# Substitutions in a nanobody modelled against a gliding motility-associated protein

The target is a gliding motility-associated C-terminal domain-containing protein from Bacteroidota.

Target sequence: MIQNETEETEIRQPTFSIPNIFTPNGDNINDFFVIEQIPDIESSHLYIYNLSGRVLYEKMNYKNDWNGNHLPDGVYLYIYKFIYKGNEFIRKGTLTIKRR

Starting nanobody, numbered sequentially along the chain: QVQLQESGGGLVQAGGSLRLSCKASGIIISIFLLTWYRQAPGKERELVALITPAGHTITVDSVKGRFTISRDNVQNTVYLEMNNLKPEDTAVYYCNAFYVGENLDYWGQGTQVTVSS

Co-folded model of the target and the binder:
């Protein structure tokens, strides 16, 4: 069977780092939640939830500039939606905020 | 022992509907993040929809408006209502339960959904 070359390869999830901890204590070390930037991310939507699943922070096209606001130290849920090479992907994980 | 049991898959014509169920035993689903994933042959597993303990839902855009995730905490069951099915929805669908506080991550065995044109 002959298959069109443009239809043969599916876009796969890209490999990149989303940390599970940051330390927004003002020492200029891990003060922001930094998601590794890779080429071909066209847009993104970041959600941060408490353990009960209530949205605490939401940002379209996240720019690595969130310092946890006034959220207490503890464990949170992140969800990161993004468009990569025209395809949508969703990453989820835990995030620890620890200032001390 | 924790067990997640999916059911409701099968063969359906394009434009049809299916309702997937995932019954949990050994855990109380009300405190878990509940997610449906799917995996088509030769493709990576992809997240389809999720629901938080507080009831907030997120759905991938390709199925938004067609698929709805819900749960019944009394029956300890999570659902995926699938409407207007398309051949590209053909996949094995997996139920996942994740508890953030203990990093507990449980998976069902999957149920096959096949959509014919």
């Amino acid at each position: 069977m002959i298959q069109n070359e443009t239809e043969e390869t599916e876009i796969r999830q890209p490999t990149f780092s989303i940390p599970n901890i940051f330390t927004p204590n003002g020492d200029n070390i891990n003060d922001f939640f930094v998601i590794e930037q890779i080429p071909d991310i066209e847009s993104s939507h970041l959600y941060i939830y408490n353990l009960s699943g209530r949205v605490l922070y939401e940002k379209m096209n996240y720019k690595n500039d969130w310092n946890g606001n006034h959220l207490p130290d503890g464990v949170y849920l992140y969800i990161y939606k993004f468009i990569y090479k025209g395809n949508e992907f969703i990453r989820k994980g835990t995030l620890t905020i620890k200032r001390r | 022992q924790v067990q997640l049991q999916e059911s409701g898959g099968g063969l359906v014509q394009a434009g049809g509907s299916l309702r997937l169920s995932c019954k949990a035993s050994g855990i109380i689903i009300s405190i878990f993040l509940l997610t449906w994933y799917r995996q088509a042959p030769g493709k990576e597993r992809e997240l389809v929809a999720l629901i938080t303990p507080a009831g907030h839902t997120i759905t991938v855009d390709s199925v938004k408006g067609r698929f709805t995730i819900s749960r019944d905490n009394v029956q300890n069951t999570v659902y995926l209502e699938m409407n207007n099915l398309k051949p590209e929805d053909t996949a094995v669908y997996y139920c996942n339960a994740f508890y953030v506080g203990e990093n507990l991550d449980y998976w069902g065995q999957g149920t096959q959904v096949t959509v014919s044109s």

All structures and changes in binding described here come from computation, not measurement.

## Design 1

T35R+F98I underperforms the starting sequence in silico. In the parent, T35 of CDR1 hydrogen-bonds to target K92, and F98 of CDR3 rests against target T94. The variant cannot be placed reliably on the target. Arginine beside a lysine may cause repulsion, but its effect is inseparable from that of F98I.

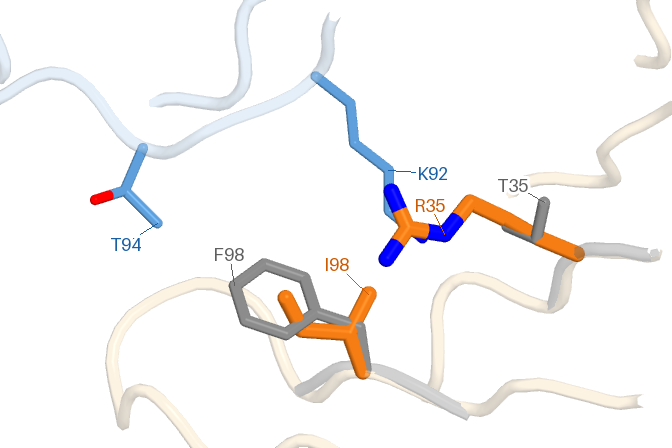
T35R+F98I overlaid on the parent pose near target K92 and T94, with old side chains gray, new ones orange and target residues blue. Dashes in these pictures mark polar contacts in a single prediction; the text follows the consensus of the predictions, so the two can differ.

## Design 2

With L33V+G101A, the modelled interface improves greatly. In CDR1, L33 lies against target L77 and K92, whereas the shorter valine only grazes L77. In CDR3, the added methyl of A101 turns a marginal contact with target L51 into nonpolar packing. Binder F98 also gains target K92, and N103 meets target T94 as V100 leaves it. The gain may reflect a better-seated CDR3, though neither substitution is isolated. This design becomes the parent sequence.

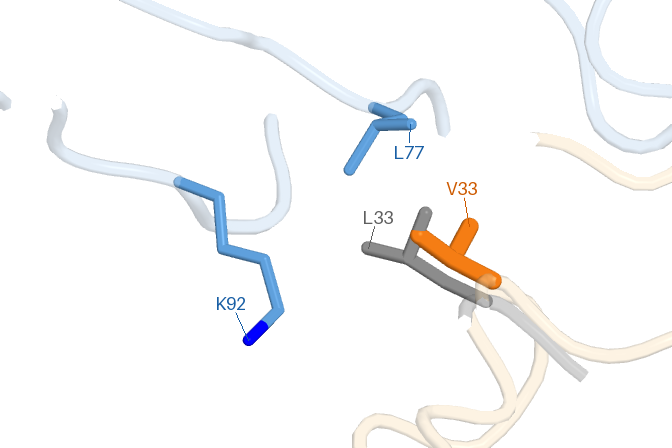
L33V beside target L77 and K92.

## Design 3

V33I+T35D underperforms the parent sequence in silico. I33 restores packing against target L77, and D35 forms a salt bridge with target K92, which T35 only brushes in this parent. These apparently favorable contacts do not explain the result. One possibility is that removing water from the carboxylate costs more than the ion pair returns.

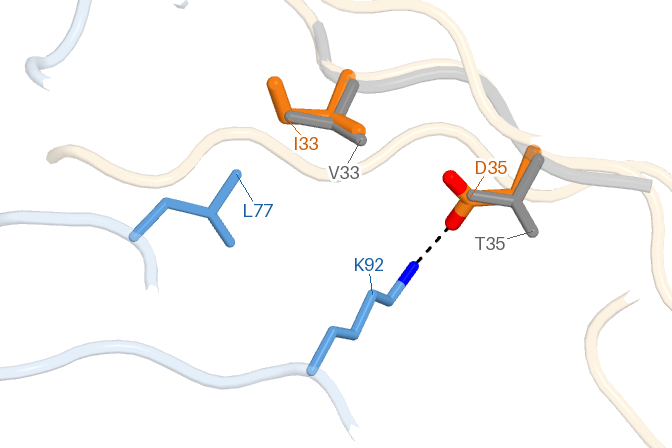
V33I+T35D with target L77 and K92.

## Design 4

The modelled interface improves with T57I+L104I. Neither position 57 in CDR2 nor position 104 in CDR3 maintains a target contact before or after substitution, so contacts offer no explanation. An indirect effect on loop conformation is possible. Both substitutions are carried forward.

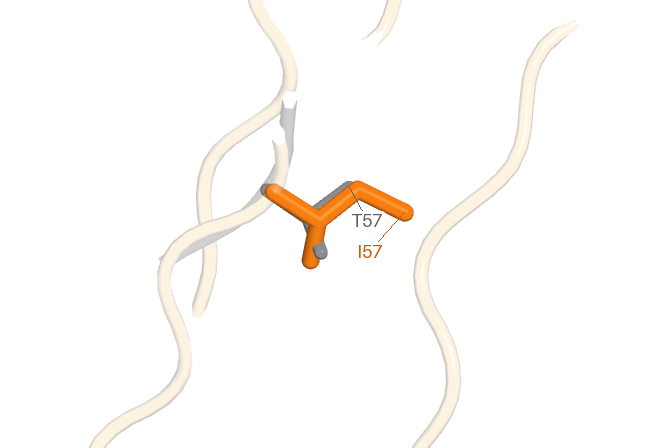
T57I, with no target residue near enough to be drawn.

## Design 5

T35E+L50Y causes the modelled interface to deteriorate sharply. E35 replaces a faint contact with packing and a salt bridge to target K92. In CDR2, Y50 keeps the leucine's contact with target I79 and adds packing and a hydrogen bond to target Y49. Elsewhere, binder F98 loses target T94. The larger side chains may disturb the surrounding fit; as in design 3, a salt bridge from position 35 accompanies a poorer prediction.

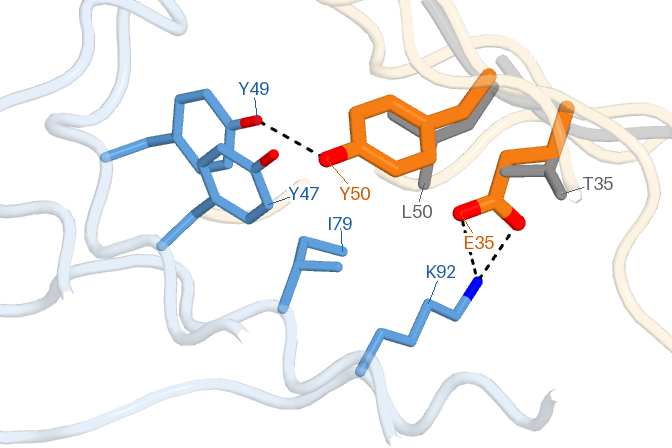
T35E+L50Y among target Y47, Y49, I79 and K92.

## Design 6

I31V+F98L+N103D outperforms the parent sequence in silico. Position 31 in CDR1 has no persistent target contact with either residue. L98 gives up the phenylalanine's contact with target L77 but retains K92 and T94, while D103 adds a hydrogen bond to the existing packing against target T94.

Binder V33 now lies against target L77 and K92, and T35 hydrogen-bonds to that lysine, although framework E44 loses its contacts with target R12 and Q13. The smaller leucine may let CDR1 settle closer, but credit belongs to the set. All three substitutions enter the parent sequence.

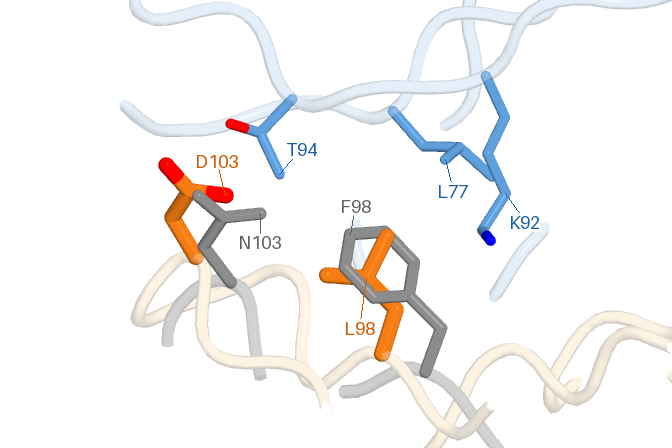
F98L+N103D near target L77, K92 and T94.

## Design 7

T52D+A101G underperforms the parent sequence by a wide margin in silico. T52 in CDR2 sits against target Y49 and G53 and hydrogen-bonds to the G53 backbone, while A101 covers target L51. The variant has no dependable binding pose. Aspartate introduces charge against a backbone loop, and glycine removes a nonpolar contact. Since the starting sequence adopts a pose with G101, that reversion alone seems an incomplete explanation.

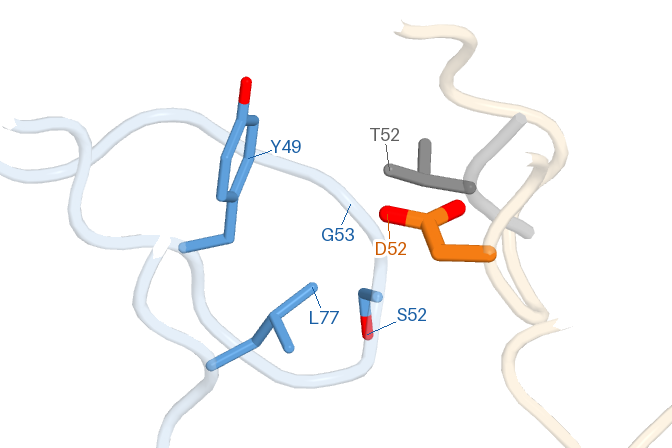
T52D beside target Y49, S52, G53 and L77.

## Design 8

The modelled interface deteriorates severely with P53N+N96Y. In the parent, P53 of CDR2 contacts target S52, and N96 of CDR3 hydrogen-bonds to target K92. No convincing complex is obtained for the variant. Losing proline may loosen the CDR2 turn, and tyrosine may be too bulky for the space around the lysine.

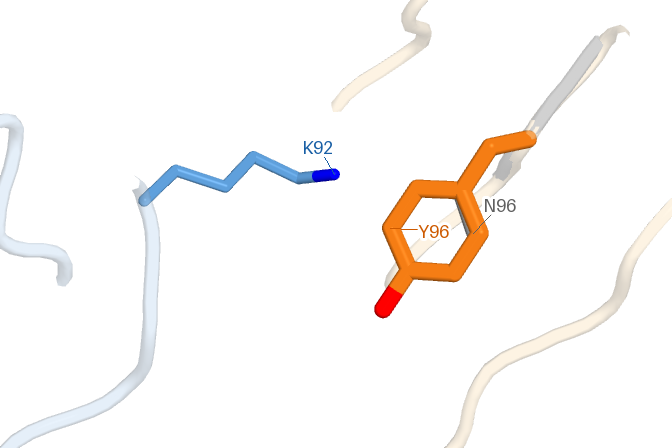
N96Y superimposed on the parent pose at target K92.

## Design 9

T52Y+L98W falls far short of the parent sequence in silico. Large aromatic residues replace T52, which fits against target Y49 and G53, and L98, which adjoins target K92 and T94. The binding pose becomes uncertain, leaving no new contacts to interpret. Crowding at either site is plausible.

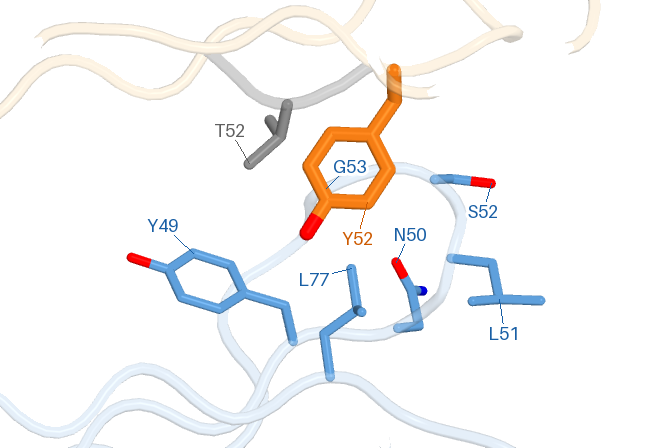
T52Y with target Y49, N50, L51, S52, G53 and L77.

## Design 10

With V31R+V33L+D103N, the modelled interface deteriorates markedly. R31, like the valine, makes no lasting target contact. L33 still meets target L77 and K92, and N103 retains both packing and a hydrogen bond with target T94.

The losses lie in the binder framework: Y37 exchanges its hydrogen bond to target K92 for packing, G42 loses a backbone hydrogen bond to target R12, and V60 leaves target I90. The longer leucine might shift the nanobody, although the two charge changes could also contribute.

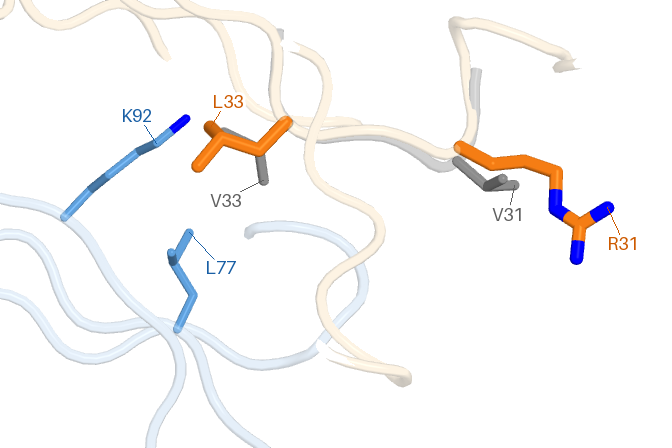
V31R+V33L, shown with target L77 and K92.

## Design 11

V33I+L50G+H56V strongly underperforms the parent sequence in silico. In the parent, V33 contacts target L77 and K92, L50 covers target I79, and H56 of CDR2 only skims target Y49, G53 and V55. The variant's placement is unresolved. Glycine removes the side chain that covers I79 and may leave a cavity, but the other substitutions could share responsibility.

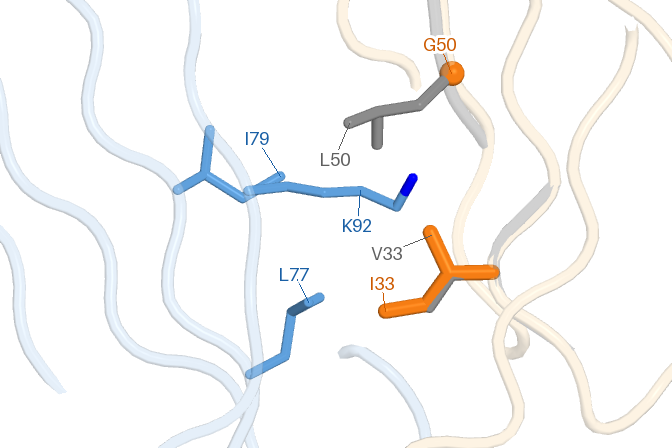
V33I+L50G overlaid on the parent pose near target L77, I79 and K92.

## Design 12

T35Q+I58Y+N96D brings a steep deterioration of the modelled interface. T35 and N96 both hydrogen-bond to target K92 in the parent, while I58 of CDR2 nestles among target Y47, I79, K81 and I90. No trustworthy pose emerges. Altering both lysine partners may upset their geometry despite the complementary charge of D96, and tyrosine may not fit the isoleucine's site.

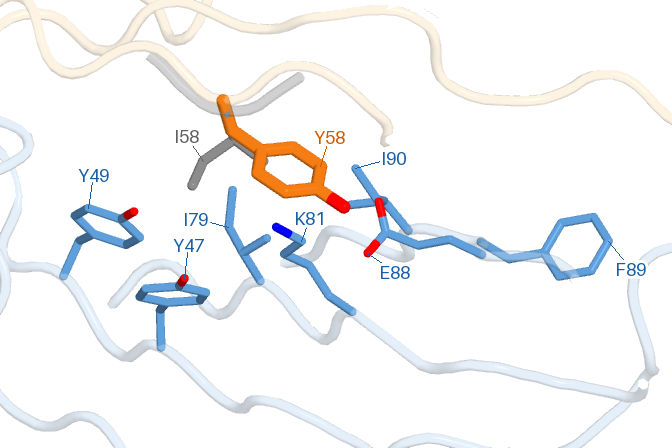
I58Y placed on the parent pose among target Y47, Y49, I79, K81, E88, F89 and I90.

## Design 13

The parent sequence outperforms L98Q+V100I in silico. Q98 hydrogen-bonds to target K92 but gives up the leucine's packing against K92 and T94. I100 in CDR3 retains the valine's contacts with target L51, Y76 and L77 but loses V75.

Binder T35 and Y37 now lean on target K92 without hydrogen-bonding to it, and V33 loses the lysine, although H56 gains target Y47. Glutamine may compete with the lysine's existing partners, so that its new bond comes at the expense of others.

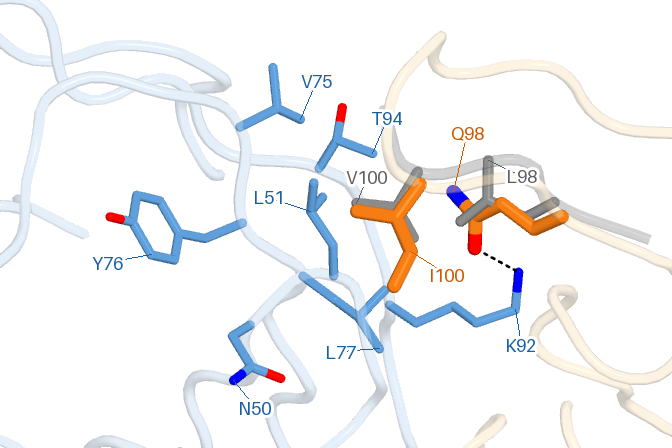
L98Q+V100I with target N50, L51, V75, Y76, L77, K92 and T94.

## Design 14

The modelled interface deteriorates substantially with V33Q+P53S. The parent's contacts, V33 with target L77 and K92 and P53 with target S52, have no reliable counterpart because the variant's pose is in doubt. Glutamine puts a polar amide at a largely nonpolar contact, and serine, like asparagine in design 8, may make the CDR2 turn too flexible.

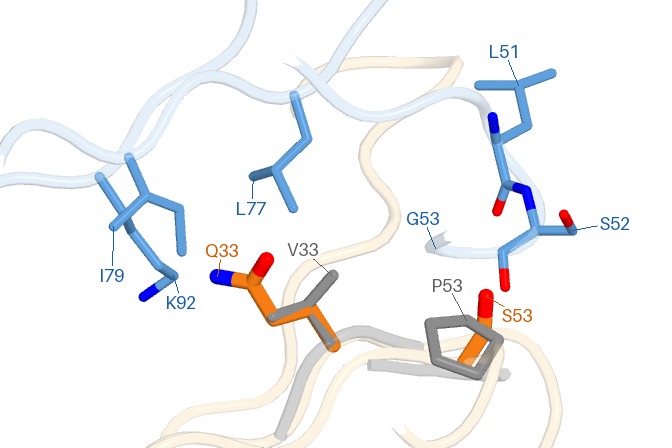
V33Q+P53S superimposed on the parent pose near target L51, S52, G53, L77, I79 and K92.

## Design 15

In silico, T35R+A101V underperforms the parent sequence heavily. It replaces the threonine bonded to target K92 and the alanine resting on target L51, and yields no credible pose. The recurrence from design 1 is consistent with arginine being poorly tolerated beside the lysine. Whether position 101 can accommodate valine therefore remains open.

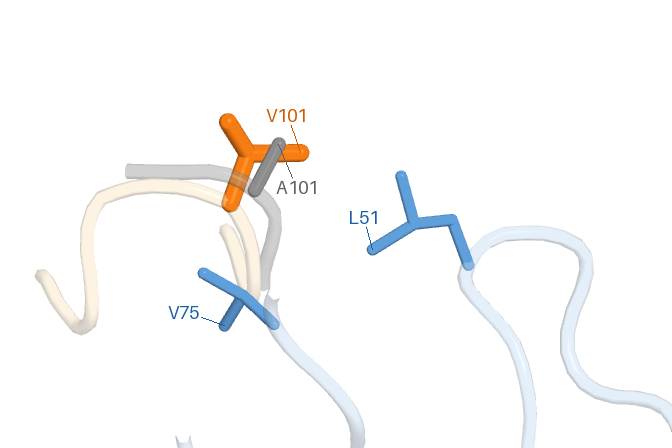
A101V overlaid on the parent pose beside target L51 and V75.

## Design 16

For T35W+T52S, the modelled interface deteriorates greatly, and the nanobody has no well-defined position on the target. Tryptophan puts a large ring where T35 hydrogen-bonds to target K92, which suggests crowding. S52 of the binder keeps a hydroxyl that could bond to the target G53 backbone, but lacks the threonine methyl that may aid packing against target Y49 and G53.

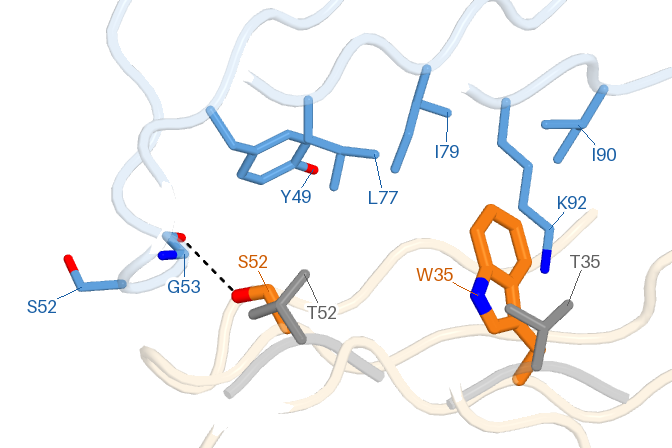
T35W+T52S placed on the parent pose among target Y49, S52, G53, L77, I79, I90 and K92.

## Design 17

I29V+L98F+D103N underperforms the parent sequence in silico. Position 29 in CDR1 makes no sustained target contact in either form. F98 regains target L77, while N103 stays against target T94 without the aspartate's hydrogen bond.

Binder V33 loses target L77 and K92, and T35 loses its bond to the lysine. New contacts from binder E44 to target Q13, and from H56 to target Y47 and Y49, apparently do not compensate. This largely reverses design 6 and supports the L98 and D103 pair without separating their contributions.

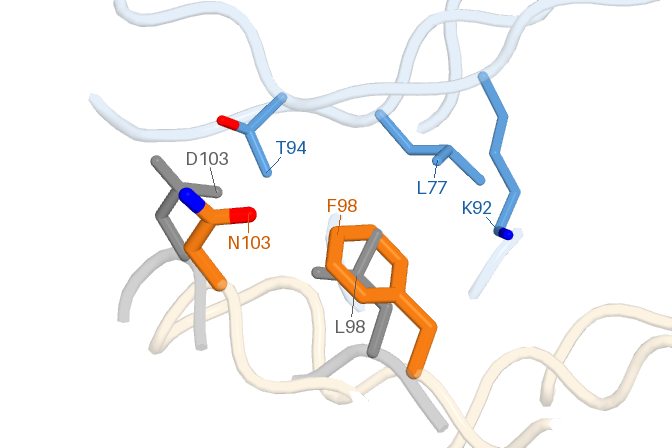
L98F+D103N near target L77, K92 and T94.

## Final sequence and target preferences

Design 6 is the best overall, carrying I31V+L33V+T57I+F98L+G101A+N103D+L104I. It far outperforms the starting sequence in silico, and its interface is predicted with confidence.

Final sequence: QVQLQESGGGLVQAGGSLRLSCKASGIIISVFVLTWYRQAPGKERELVALITPAGHIITVDSVKGRFTISRDNVQNTVYLEMNNLKPEDTAVYYCNALYVAEDIDYWGQGTQVTVSS

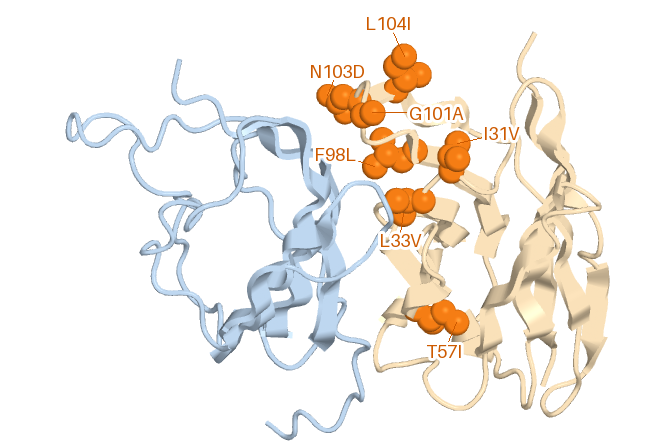
The complete final complex, with the target pale blue, the binder pale orange and side chains that differ from the start as orange spheres.

The predictions favor compact, neutral partners around target K92: hydrogen bonds from binder T35, Y37 and N96, and nonpolar packing from V33, L47 and L98. Every design that makes position 35 charged or larger underperforms, even when a salt bridge forms, although each also carries another substitution.

The target's nonpolar surface is best matched in these models by aliphatic side chains. Binder V33 meets target L77, V100 covers L51, V75, Y76 and L77, and A101 adds to the contact with L51. Binder L50 and I58 cover target I79, while L47, I58 and V60 surround target I90.

At the target S52–G53 loop, the predictions favor retaining binder T52, P53 and A54, which combine close packing with hydrogen bonds to the target backbone. Binder D103 supplies a hydrogen bond to target T94, and the framework backbone at G42, R45 and D61 bonds to target R12, Q13 and E88, respectively.

The predictions argue against combinations that put aromatic residues at binder positions 35, 50, 52, 58, 96 or 98, place glutamine at 33 or 98, remove the L50 side chain or replace P53. Because no substitution is tested alone, these preferences remain inferences. Overall, they favor a close fit that preserves the network around target K92 over added bulk or ion pairs.